Interviewer: The target is thioredoxin from Cetobacterium: MDMKTLYSAGMNFDAFMGTGIKSERDRIPKNYSRITMTEDEINIVKNIEKKINFLVSGEPWCMDFQLNVTVLKKFCELNPNFDMAIITKARGEKFLKPLMEVEEFKVPFIVPLTEEFEVCGDIFVERPKEIKKFVYEDVKMDYLKGQYLNETIKDLIEMITKK

The starting design is an 81-residue minibinder: QRLRSLDEYDEEERRRRELQRQAYEMFREAEEERRRRGGRSEDDEDLLFYAFSELMKRQSDDEDREILRELLDERMERLRQ

The two are predicted to dock like this:
Amino acid sequence: MDMKTLYSAGMNFDAFMGTGIKSERDRIPKNYSRITMTEDEINIVKNIEKKINFLVSGEPWCMDFQLNVTVLKKFCELNPNFDMAIITKARGEKFLKPLMEVEEFKVPFIVPLTEEFEVCGDIFVERPKEIKKFVYEDVKMDYLKGQYLNETIKDLIEMITKK
Amino acid sequence: QRLRSLDEYDEEERRRRELQRQAYEMFREAEEERRRRGGRSEDDEDLLFYAFSELMKRQSDDEDREILRELLDERMERLRQ
């Protein structure tokens, strides 16, 4: 299975979250409310002229997915050049992991693709890079409340601005 | 044949009870940590969802994940009352 076929099998964010249970769907407004972007960050995202297709592997029951992919959804709302397709964790492990040739596969797994479905930037895996600098237990409580979403924003901006 | 079927049923029920126990234990640990840190009970929805999320990551069986999702909805409803 190639990247284009896999992308076309994915669902958009609203459809994907619509498959979730009440406890999963009800978190969407809270997740959105926790995103704070600076004016500079908003302008950077809005001014990207290249088209990017984001292939995401995840699950509505996954806290890391909910926190971090909601930020990506907001990016897609800010810039019509961005699009997103979400596949399940199982489909990511079976089809996306071999295509990316990675040893570990954790969700959310976010891959930026060109219009030709070629990888065009750094990937985002599970949590923002800043979280990975700590013993997770020391930052977990703050992370769960969305207090590291600014780091997710930074990582996703690096992804979309990479040459 | 019937005895094997009953043994499989008992094993499945034991697995369901174990998942329930694990989920409640994870939430209880998170709640205790929240209290130790001086956090508010408003954080308990995040902690409950997180506990179930982490436990669901450990499951390889979709049926077990569905059991946990049902338990999550039930517990979340009680927490909000």

Where do they meet?

Designer: The binder's second helix lies across the target's W61, C62 and M63, between a basic patch at R27, K30 and R34 and a helical stretch around M141 and L144. Its first helix also reaches M141, while its third runs past the target's I21 to D26. All structures and effects on binding here are computed by a prediction model, not measured in a laboratory.

Interviewer: What does M to T at position 76, in the third helix, do?

Designer: It makes no real difference in the prediction. M76 only grazes the target's S23, and threonine hydrogen bonds to it, but the binder's E45 loses its salt bridge to the target's K30. The starting design remains the current lead.

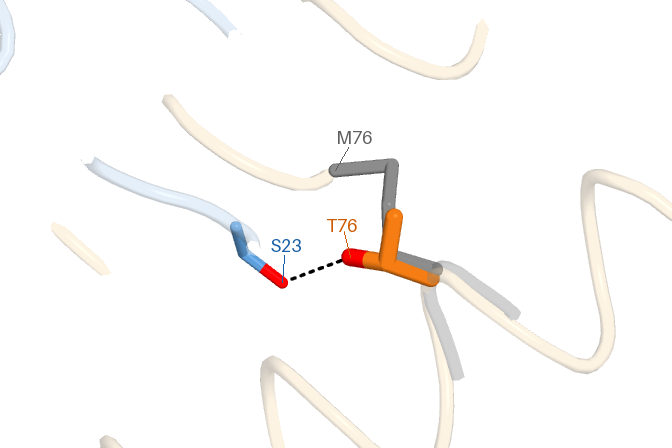
M to T at position 76 near the target's S23, with the old side chain gray, the new one orange and target residues blue. Only one of the repeated predictions is pictured each time, with dashes for its possible hydrogen bonds; the text goes by what most predictions agree on, which may be fewer bonds.

Interviewer: And F to H at position 49, in the second helix?

Designer: That is predicted to destabilize the complex severely, so it is dropped. F49 nestles among the target's E24, R27, W61, M63 and Q66. Histidine keeps R27 and M63 and reaches S23, but loses the others. A smaller, more polar ring probably fills this hollow poorly.

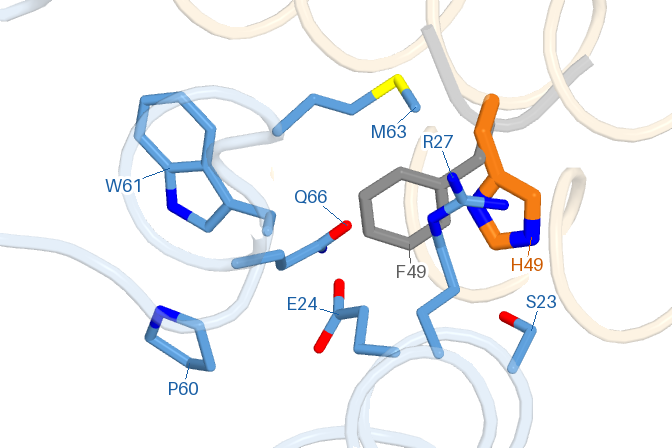
F to H at position 49, with target residues including R27, W61, M63 and Q66.

Interviewer: Suppose F to H at position 49 comes with S to N at position 53.

Designer: The candidate comes out far behind in the prediction. In the current lead, S53, a turn along from F49, hydrogen bonds to the backbone of the target's W61 and M63. With both replaced, the model cannot place the binder reliably, so there are no new contacts to interpret.

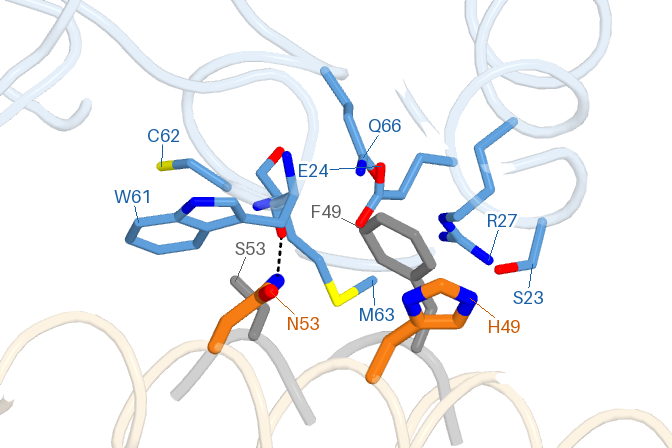
F to H at position 49 and S to N at position 53, with target residues including W61, C62 and M63.

Interviewer: What about Y to E at position 24, in the binder's first helix?

Designer: It is expected to help, and this candidate becomes the current lead. Neither side chain has a lasting contact with the target. Elsewhere, the binder's D43 now meets the target's K145, and its L72 meets I21. Any benefit seems indirect, and the contacts don't reveal how it arises.

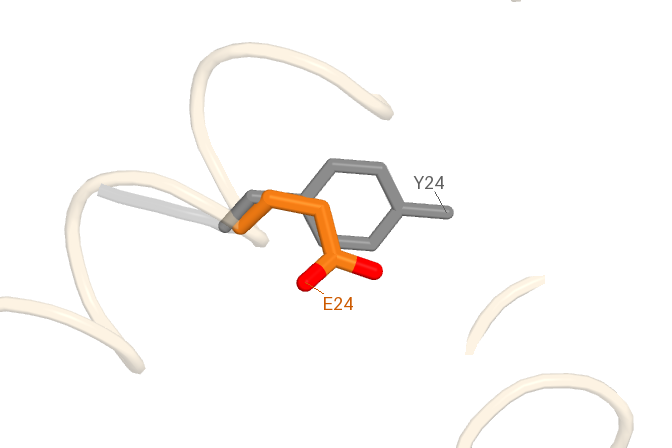
Y to E at binder position 24, with no target residue close enough to draw.

Interviewer: How does F to H at position 49 fare on this new lead?

Designer: It is again expected to hurt badly. Histidine settles against the target's S23, R27 and M63, giving up phenylalanine's contacts with E24, W61 and Q66. The binder's L72 also parts from the target's I21. F49 stays.

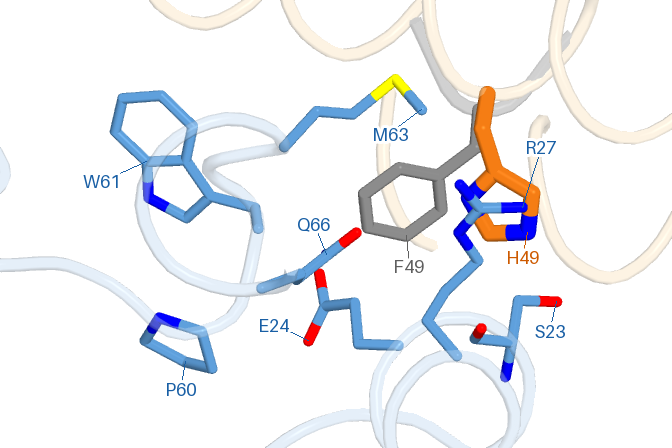
F to H at position 49, with target residues including S23, R27, W61 and M63.

Interviewer: Take S to N at position 53 with M to L at position 56, both in the second helix.

Designer: The prediction puts this pair far behind. Leucine rests against the target's W61, as methionine does. Asparagine keeps serine's hydrogen bond to the M63 backbone but loses the one to W61, and the binder's F49 slips off W61 too. That casts suspicion on position 53, though the pair cannot prove it.

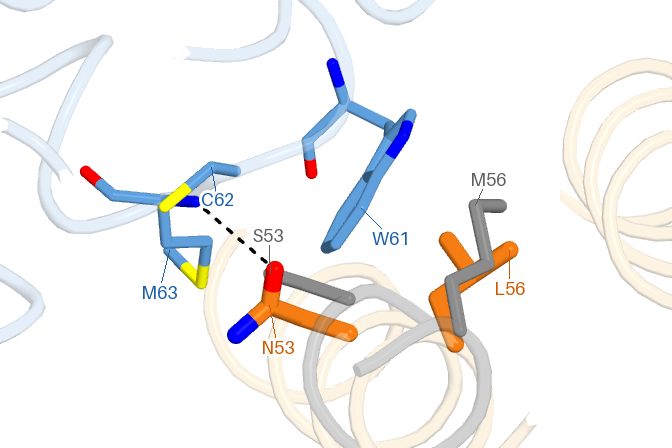
S to N at position 53 and M to L at position 56, with the target's W61, C62 and M63.

Interviewer: What comes of E to M at position 31 and Y to I at position 50?

Designer: The predicted result is about level, and the current lead stands. Position 31, in the first helix, stays clear of the target either way. Y50, in the second, lies against the target's M63, K140 and L144, whereas isoleucine touches M141 and L144. The binder's E54 gains a hydrogen bond to the target's Y136, while its D43 loses the salt bridge to K145. Gains and losses may cancel.

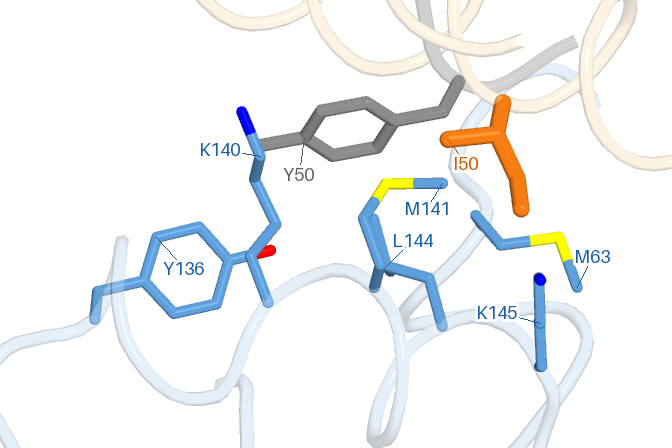
Y to I at position 50, with target residues including M63, K140, M141 and L144.

Interviewer: And Q to L at position 1?

Designer: No appreciable effect is predicted, and it is not kept. Neither residue engages the target from this loop at the binder's tip.

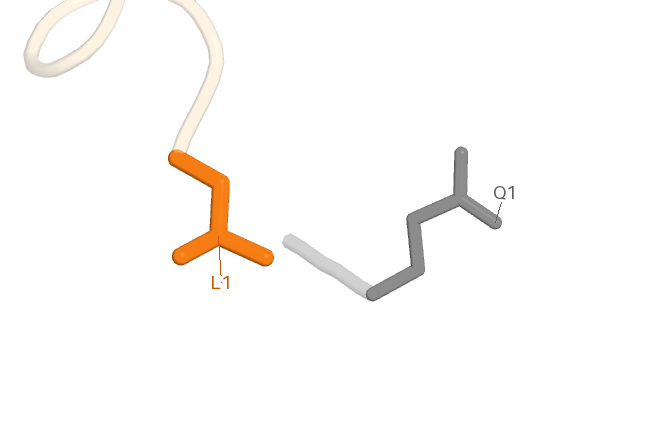
Q to L at position 1, with the old binder laid onto the new pose and no target residue close enough to draw.

Interviewer: On the current lead, what happens with F to H at position 49 plus S to N at position 53?

Designer: Together they are predicted to destabilize the complex greatly. This time the contacts can be read: histidine hydrogen bonds to the backbone of the target's S23, and asparagine to that of M63. Yet both lose the hold on W61 that phenylalanine and serine have, and the new bond to S23 apparently cannot compensate.

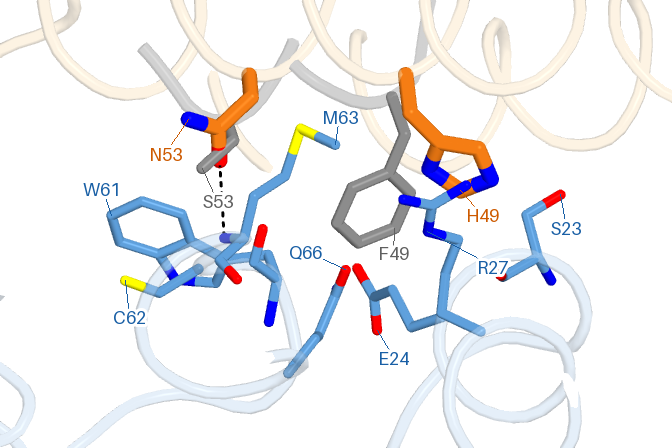
F to H at position 49 and S to N at position 53, with target residues including S23, W61 and M63.

Interviewer: What does S to N at position 53 do alone?

Designer: By itself it comes out far behind in the prediction, so serine stays. Asparagine touches the target's M63 but makes neither of serine's backbone hydrogen bonds, and the binder's F49 again loses W61. I infer that a small hydroxyl fits close to this backbone, where a bulkier amide disturbs its neighbors.

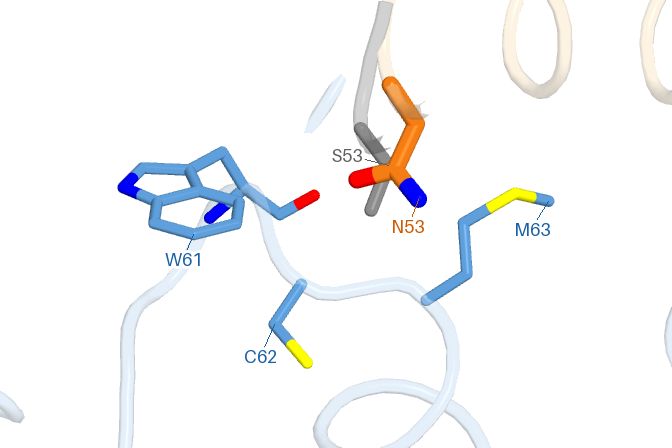
S to N at position 53, with the target's W61, C62 and M63.

Interviewer: Consider D to A at position 46 and R to E at position 65.

Designer: That combination is expected to hurt a great deal. In the current lead, D46 on the second helix forms salt bridges with the target's R27, K30 and R34, and R65 on the third leans on W61. Alanine cannot pair with those charges, and glutamate reverses the charge beside W61. The modelled placement is too uncertain to interpret, and either change could be responsible.

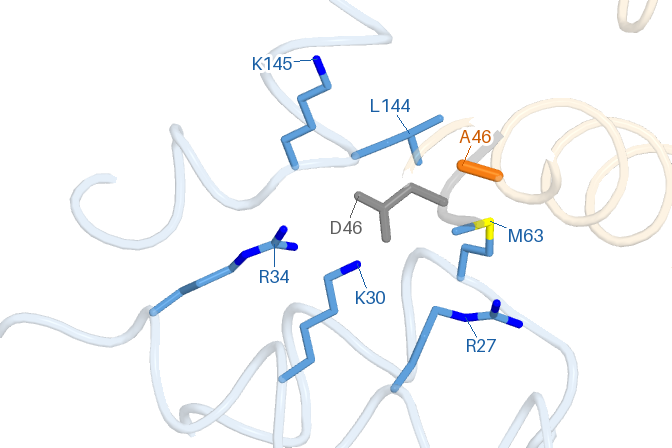
D to A at position 46, with target residues including R27, K30 and R34.

Interviewer: How about R to N at the binder's position 34, with K to H at position 57?

Designer: The pair is predicted to stabilize the complex, and both changes carry forward into the current lead. In the first helix, arginine only brushes the target's M141, while asparagine sits against it and hydrogen bonds to K145. In the second, K57 touches the target's W61 and forms salt bridges with D64 and E126, but lies near the like-charged R127. Histidine gives up those charge interactions and fits against W61 and C62. Closer packing and less repulsion may explain the gain, but neither change can be credited alone.

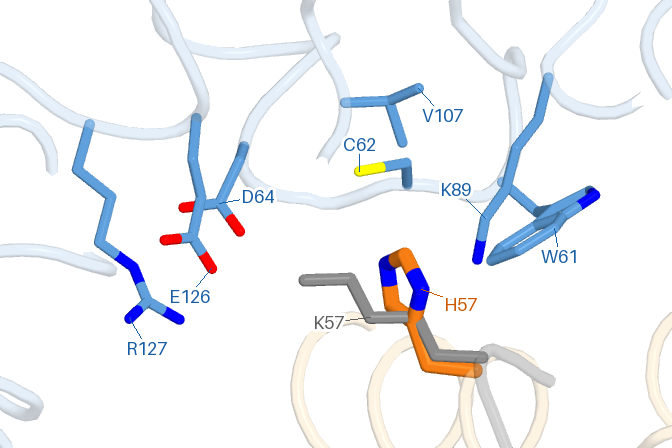
K to H at position 57, with target residues including W61, C62, D64, E126 and R127.

Interviewer: What of E to P at position 33 and D to S at position 46?

Designer: This candidate comes out behind in the prediction and is set aside. E33 has a salt bridge to the target's K140 and touches M141; proline does neither and may distort the first helix. Serine trades D46's salt bridges for a hydrogen bond to the target's R27. Both losses are plausible causes.

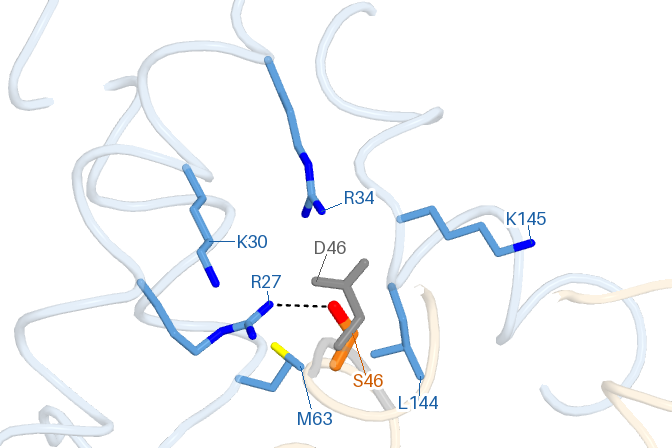
D to S at position 46, with target residues including R27, K30 and R34.

Interviewer: And L to V at position 47, in the second helix?

Designer: Predicted binding is essentially unchanged, so leucine stays. L47 lies against the target's M141 and L144, while the shorter valine just skims L144. Those contacts seem to contribute little.

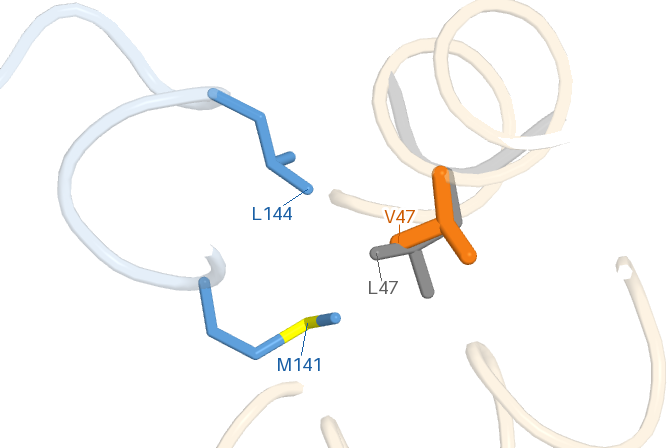
L to V at position 47, with the target's M141 and L144.

Interviewer: What about R to E at position 69 and R to Q at position 80, both in the third helix?

Designer: They are expected neither to help nor to hurt, and are not kept. R69 touches the target's I21 and W61 and forms a salt bridge with its E24; glutamate keeps I21 but faces E24 with a like charge. Glutamine at position 80 loses a salt bridge to the target's D26, but also escapes the like-charged K22. The effects may offset, or simply be small.

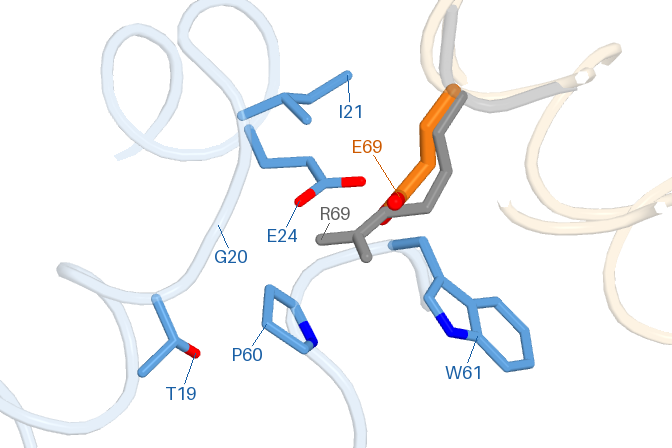
R to E at position 69, with target residues including I21, E24 and W61.

Interviewer: Which design is best overall?

Designer: The one with Y to E at position 24, R to N at position 34 and K to H at position 57. It comes out far ahead of the start in the prediction, with a confidently modelled interface.

Its sequence is: QRLRSLDEYDEEERRRRELQRQAEEMFREAEEENRRRGGRSEDDEDLLFYAFSELMHRQSDDEDREILRELLDERMERLRQ

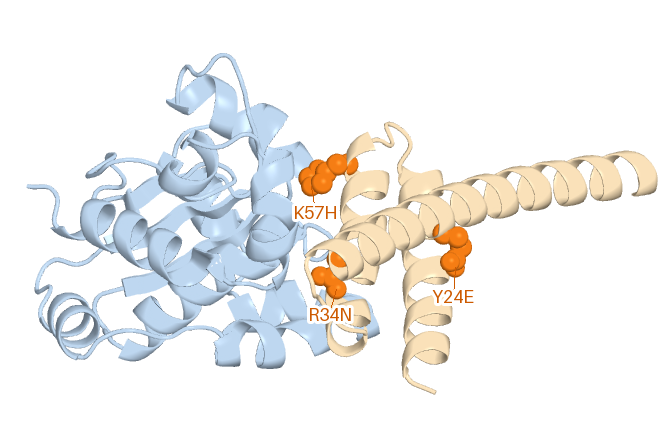
The final complex, with the target pale blue, the binder pale orange and side chains that differ from the start as orange spheres.

Interviewer: So what does this target want from a binder?

Designer: The predictions favor a close fit around the target's W61 and M63. The clearest needs are a large nonpolar ring at binder position 49 and a small hydrogen-bonding serine at 53. Avoid histidine at the former and asparagine at the latter, since each alone is expected to hurt severely.

With evidence only from paired changes, they also favor aspartate at 46 facing the target's basic patch, arginine at 65 and histidine at 57 beside W61, and glutamate at 33 and asparagine at 34 beside M141. Removing the acid at 46 and putting proline in the first helix both look risky. Away from the interface, glutamate is preferred to tyrosine at binder position 24. Positions 47 and 50 appear to accept smaller hydrophobic residues, and the changes at 69, 76 and 80 bring no predicted gain.